# Designing a minibinder for a UspA domain-containing protein

The target is a UspA domain-containing protein from Euryarchaeota.

Target sequence: MRLFNNILVAIDGSDAGERAFLRAVEEARVWDARLHIICVVETGLFSSLPADNTVELMYGVLGREGQESLDKAKLAAAAKGVSSSTHMKQGHAGSEIVALAEQERADLIVVGSHGKSKTDRILIGSVSTFVITHSRVTTMVVRS

Starting binder: SRELAAMIRFLALAMATGDIDTKLGAADIFLFLLEKRRGEAESEEEYERIKRQAERLRERVERQ

Folding the sequences together gives this model.
Amino acid sequence: MRLFNNILVAIDGSDAGERAFLRAVEEARVWDARLHIICVVETGLFSSLPADNTVELMYGVLGREGQESLDKAKLAAAAKGVSSSTHMKQGHAGSEIVALAEQERADLIVVGSHGKSKTDRILIGSVSTFVITHSRVTTMVVRS
Amino acid sequence: SRELAAMIRFLALAMATGDIDTKLGAADIFLFLLEKRRGEAESEEEYERIKRQAERLRERVERQ
Repeated sequence: MRLFNNILVAIDGSDAGERAFLRAVEEARVWDARLHIICVVETGLFSSLPADNTVELMYGVLGREGQESLDKAKLAAAAKGVSSSTHMKQGHAGSEIVALAEQERADLIVVGSHGKSKTDRILIGSVSTFVITHSRVTTMVVRS
Repeated sequence: SRELAAMIRFLALAMATGDIDTKLGAADIFLFLLEKRRGEAESEEEYERIKRQAERLRERVERQ
């Protein structure tokens, strides 16, 4: 019996995101499940800053880092016999994760306990908390 | 590199104009990206100097 058929994992290029990714690949192998890999460039982080080319350049830098992370993740999954689809989104990380899980009919969501920003430290697990409270999908929070 | 220069200018903008949460977030993002780009610094000493300056800025914001 396959418990999971469609697995969604969120990555952000951090060590915590890498651990979440590796766990999701193993679950996809065990259950012979499809894997979706999402990276979200959070656009609300800098909303208090004035409109400026520097802010736009930073979104570009973050987008390229996210795309590089997705490309590496897809190759790493393939090296373990897991085919995957990658998704680059911009917006609120928790919302984009929940929306993609619904769109792709995910039956497992895998997230890390932390993101790449220490601002999330005050709200430990803010992305995971949002996902759990706004989605009925089984969610695995991968701890360090 | 061009990206390191852009990152430094971004951090400066955030420190000049952002609220406390934005300053902290910008410093955290800067330090995350800097670690990924360790090899783009001209030397290990330059990397550590930049890192320490960003850490000091973050600490100063935290005390507010």

Every structure and outcome here is a computed prediction, not a laboratory measurement.

## The helices facing the target's Phe46 and Met58

The binder's Phe10 rests against the target's Phe46, Leu49 and Met58, while its Thr17 grazes Ser48, Leu49 and Pro50. Does F10I with T17Y bind more strongly or more weakly than the start? More strongly, by prediction, making it the current lead. Ile10 trades Leu49 for Thr54 and Val55, Tyr17 leans on Pro50, and the binder's Arg9 gains a salt bridge to Asp52. Neither substitution can take sole credit.

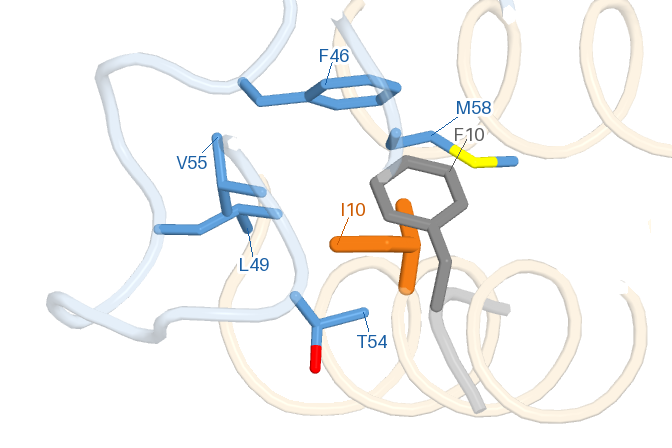
F10I beside the target's Phe46, Leu49 and Met58, with the old side chain gray, the new one orange and target residues blue. Here and below, any dashes link polar atoms that lie close in one sampled model; the text follows the consensus of the predictions, so the two can differ.

The binder's Ala6 touches the target's Leu57, and its Asp28 hydrogen-bonds to Ser117. How would you rate A6V with D28F? Most likely harmful, so the lead stays. Val6 adds Met58, but Phe28 finds no steady partner, and the lost hydrogen bond may outweigh the gain.

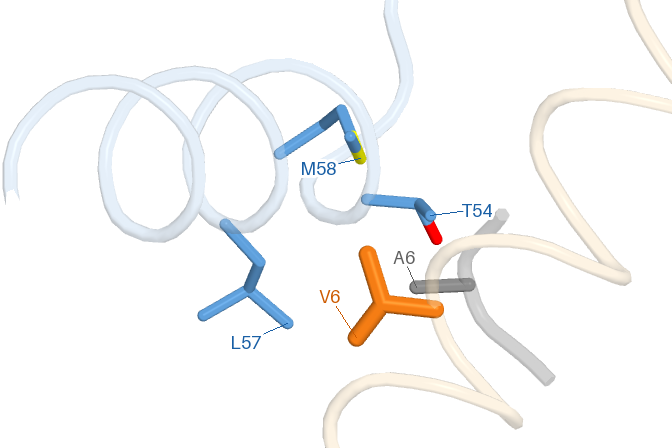
A6V near the target's Thr54, Leu57 and Met58.

In the lead, Ala14 and Thr22 meet the target's Leu49, Thr22 hydrogen-bonds to Ser48, and Leu33 lies against Val61, Leu62 and Glu65. Where does A14L, T22S and L33F belong: stronger, weaker or unchanged? Predicted to be far weaker. No reliable bound arrangement emerges, so contacts cannot identify the cause.

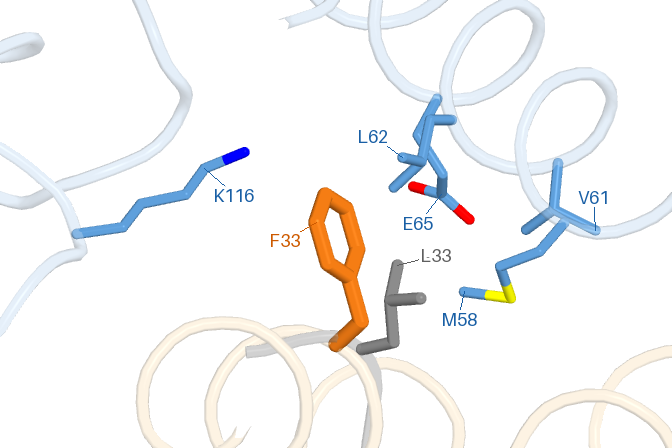
L33F near the target's Val61, Leu62 and Glu65.

## Around the target's Leu49 and Asp52

The binder's Leu13 sits against the target's Asp52. Is the L13N variant stronger or weaker than the current lead? Weaker, in the prediction. Asn13 only brushes Leu49, suggesting that a polar amide replaces leucine's packing poorly.

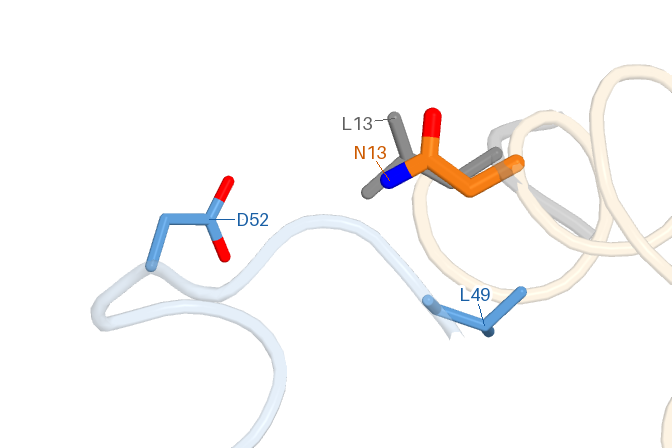
L13N with the target's Leu49 and Asp52.

How does L13A rate at that same contact with Asp52? It is predicted to be harmful. Ala13 touches the target's Leu49 instead, and the binder's Arg9 loses its salt bridge. Since alanine is nonpolar too, leucine's size probably matters.

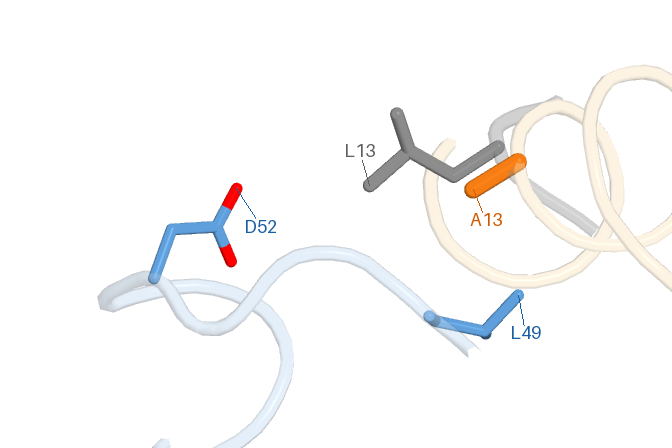
L13A with the target's Leu49 and Asp52.

## Along the target's Glu65, Lys116 and Ser117

The binder's Asp28 hydrogen-bonds to the target's Ser117, its Leu33 meets Val61, Leu62 and Glu65, and its Glu62 has no steady partner. Is D28E, L33M and E62M a gain, a loss or no change? A large predicted loss. Glu28 touches Ser117 without the hydrogen bond, Met33 keeps only Val61, and Met62 stays unengaged. Preserving charge or hydrophobicity may not be enough when shape changes.

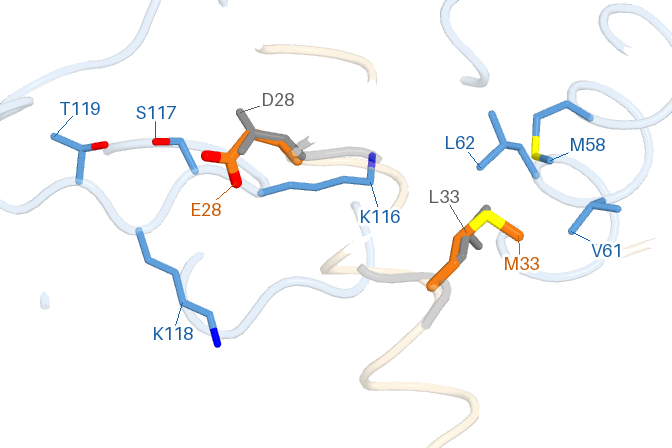
L33M and D28E near the target's Val61, Leu62 and Ser117.

The binder's Phe32 lies against the target's Gly13 and Lys116. Is F32D, combined with L13N at the Asp52 contact, stronger or weaker? Far weaker, by prediction. Asp32 scarcely reaches Gly13, Asn13 touches Leu49, and the Arg9 salt bridge disappears. L13N alone costs less, so removing the ring probably adds damage, even though aspartate might seem to suit a nearby lysine.

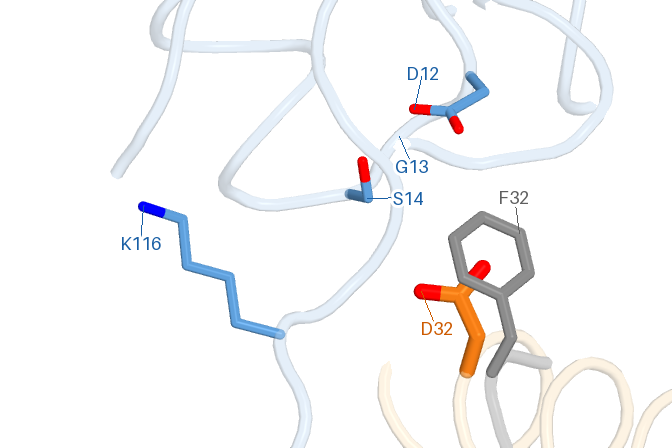
F32D beside the target's Gly13 and Lys116.

## The first helix against the target's Leu57 and Leu49

The binder's Ala6 touches only the target's Leu57. How would you rate A6L? Most likely beneficial, and it becomes the current lead. Leu6 spans Thr54, Leu57 and Met58, while the binder's Leu13 shifts from Asp52 to Thr54. This lone substitution probably helps by covering nonpolar surface beyond alanine's reach.

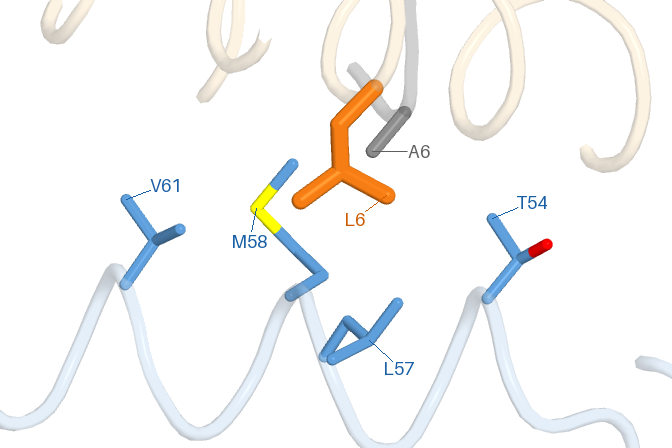
A6L against the target's Thr54, Leu57 and Met58.

The binder's Ala14 now just skims the target's Leu49. Does A14W strengthen binding, weaken it or leave it alone? It is predicted to weaken it greatly. Trp14 contacts Leu45, Phe46 and Leu49 and hydrogen-bonds to Leu45's backbone, but the binder's Thr22 loses Ser48 and Leu49. The bulky ring seems to make its contacts at a neighbor's expense.

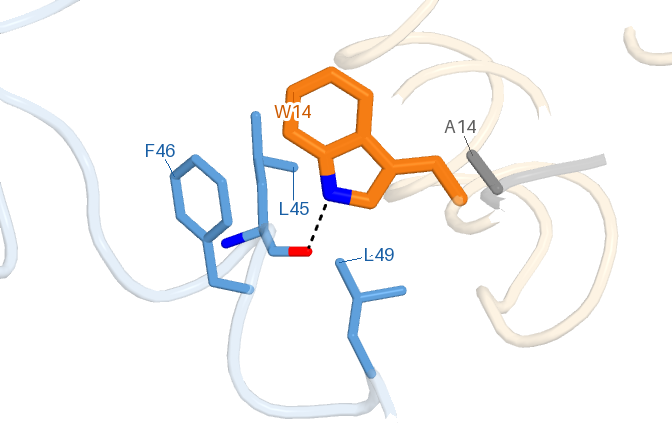
A14W among the target's Leu45, Phe46 and Leu49.

With the lead's Leu6 covering the target's Thr54, Leu57 and Met58, and Ala14 skimming Leu49, is L6A with A14V stronger or weaker? Expected to be far weaker. Ala6 retains only Leu57. Val14 meets Phe46 and Leu49, yet the binder's Thr22 again loses Ser48 and Leu49. This undoes an earlier gain and probably adds crowding.

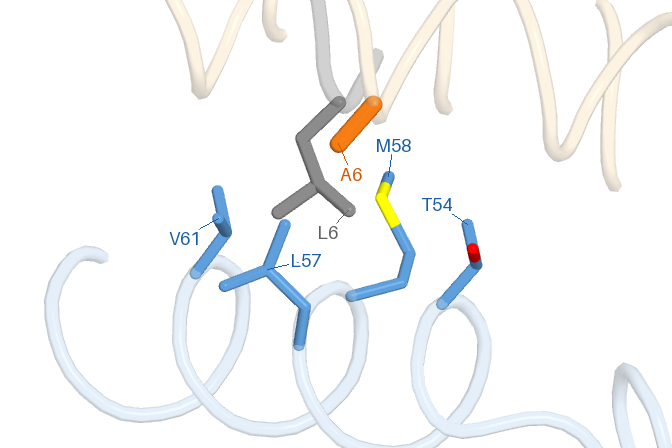
L6A near the target's Thr54, Leu57 and Met58.

## The second helix and the target's Phe46

The binder's Ile29 touches the target's Leu45 and Leu62, and its Arg37 forms a salt bridge with Glu65. How does I29V with R37P rate? Harmful, according to the prediction. Val29 keeps only Leu45, and Pro37 loses the bridge. Proline also lacks the backbone hydrogen that helices rely on, so either substitution could be responsible.

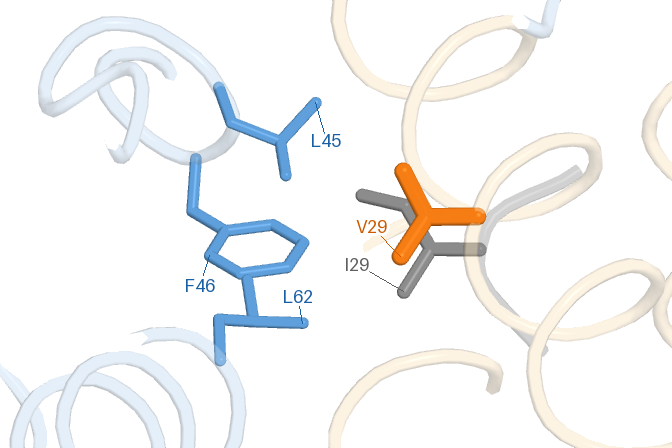
I29V near the target's Leu45, Phe46 and Leu62.

The lead's Thr22 touches the target's Phe46 and Leu49 and hydrogen-bonds to Ser48. Its Phe32 meets Gly13 and Lys116, and Ile50 has no steady partner. Is T22A, F32Y and I50L a gain, a loss or no change? No clear predicted change, so the lead stays. Ala22 makes only faint contact, Tyr32 keeps the ring's partners, and Leu50 remains unengaged. The binder's Ala26 picks up Phe46, perhaps offsetting the lost hydrogen bond.

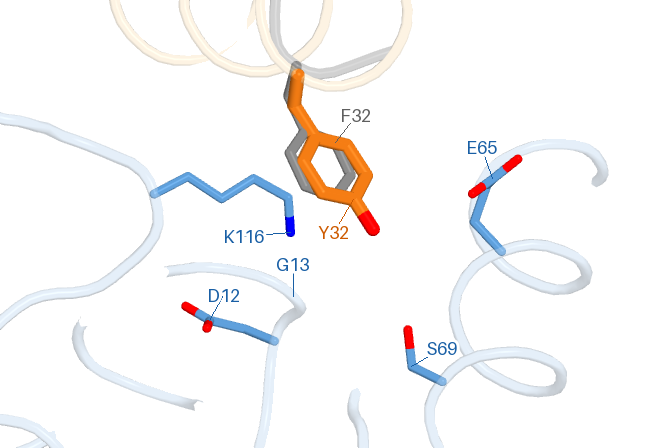
F32Y beside the target's Gly13 and Lys116.

The lead's Ile10 contacts the target's Phe46, Thr54, Val55 and Met58. Is I10F stronger or weaker when combined with T22A and F32Y at the sites just described? Predicted to be stronger, and all three substitutions enter the current lead. Phe10 adds Leu49, Ala22 rests on Phe46, and Tyr32 keeps Gly13 and Lys116. The previous variant points toward Phe10's broader coverage as the reason, although the two also differ at position 50.

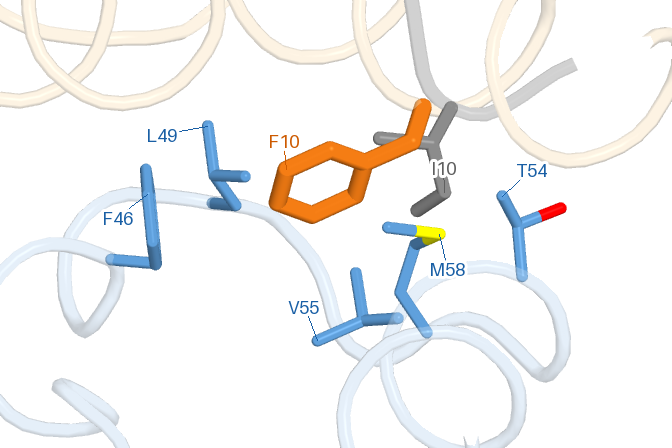
I10F among the target's Phe46, Leu49, Thr54, Val55 and Met58.

The binder's Glu3 touches the target's Val61, its Asp21 grazes Leu45, and its Ile29 meets Phe46 and Leu62. How would you rate E3D, D21Y and I29K together? Most likely harmful. Asp3 forms a salt bridge with Arg64 and Tyr21 stays peripheral, while Lys29 loses Phe46. Placing a charge on this hydrophobic patch is a plausible cost.

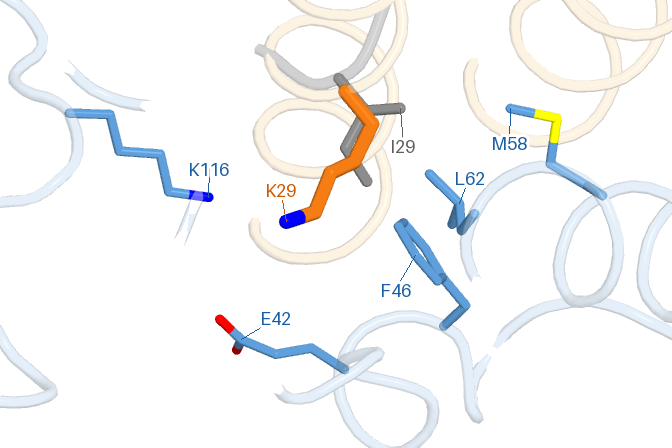
I29K near the target's Phe46, Met58 and Leu62.

## The target's Pro50 and Lys116 loops and the Leu57 patch

The lead's Leu13 now touches the target's Pro50 and Asp52, and Tyr32 meets Gly13 and Lys116. Where does L13E with Y32F fall: stronger, weaker or unchanged? Weaker, by prediction. Phe32 keeps the same partners. Glu13 hydrogen-bonds to Thr54 but brings its negative charge close to Asp52, so repulsion may compound the loss of leucine's packing.

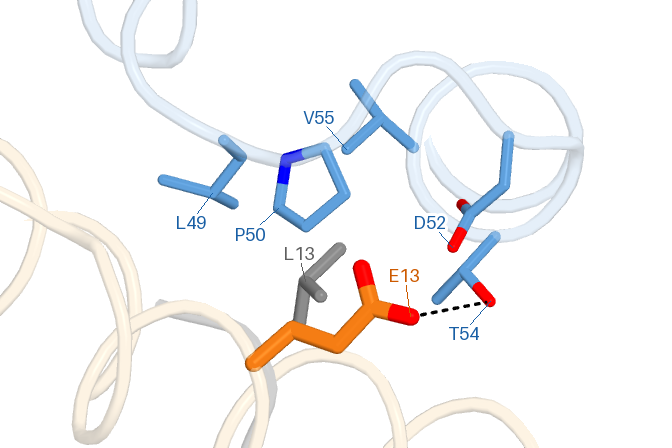
L13E near the target's Pro50, Asp52 and Thr54.

The binder's Tyr17 leans on the target's Pro50, its Tyr32 meets Gly13 and Lys116, and its Ala41 has no steady partner. Is Y17T, Y32F and A41F stronger or weaker? Neither: it is predicted to be about on par, and the lead stays. Thr17 and Phe32 preserve those contacts, and Phe41 adds none. Neither tyrosine appears essential.

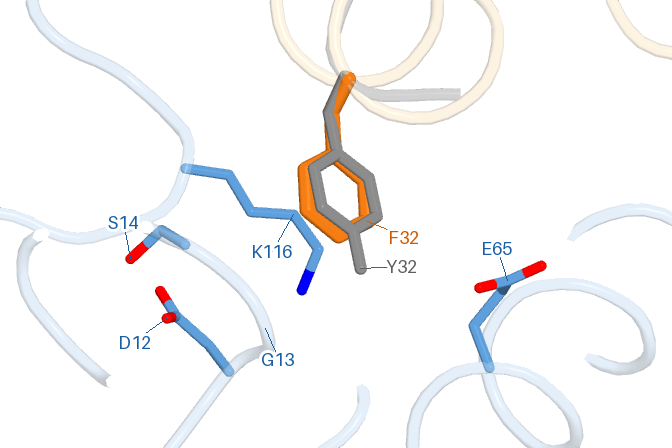
Y32F beside the target's Gly13 and Lys116.

The lead's Leu6 covers the target's Thr54, Leu57 and Met58, Tyr32 meets Gly13 and Lys116, and Glu62 grazes Thr119. How does L6F, Y32N and E62Y rate? Very harmful, in the prediction. Phe6 trades Thr54 for Val61 and Tyr62 settles against Thr119, but Asn32 nearly loses both partners. As with F32D, the missing ring is a likely contributor, though it is not tested alone.

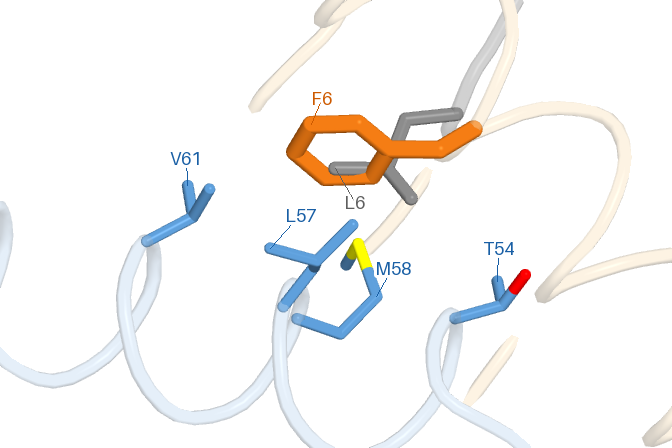
L6F near the target's Thr54, Leu57, Met58 and Val61.

## What this target wants from a binder

The best design carries A6L, T17Y, T22A and F32Y, with Phe10 restored. Its modelled interface is confident, and it is predicted to bind far better than the start.

Final binder: SRELALMIRFLALAMAYGDIDAKLGAADIFLYLLEKRRGEAESEEEYERIKRQAERLRERVERQ

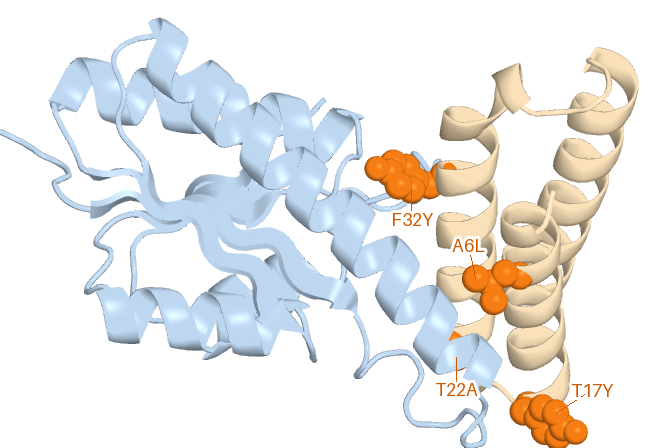
The final complex, with the target pale blue, the binder pale orange and side chains that differ from the start as orange spheres.

The predictions favor a hydrophobic face on the binder's first helix. Leu6, the only gain shown in isolation, covers the target's Thr54, Leu57 and Met58. Phe10 reaches from Phe46 and Leu49 to Met58, and Leu13 suits Pro50 and Asp52 better than smaller, polar or acidic replacements. Position 14 appears to need alanine's small size, while position 17 accepts threonine or tyrosine.

On the second helix, the predictions favor Ile29 against the target's Phe46 and Leu62, and either phenylalanine or tyrosine at position 32 against Gly13 and Lys116. Position 22 can be alanine or threonine. Asp28 by the target's Ser117, and Leu33 and Arg37 by its Glu65, seem worth keeping, though each is changed only in combination.

The predictions argue against bulk at binder position 14, negative charge beside the target's Asp52, lysine on its Phe46 patch, small polar residues at position 32 and proline in the second helix. A new contact counts for little if it displaces the packing around it.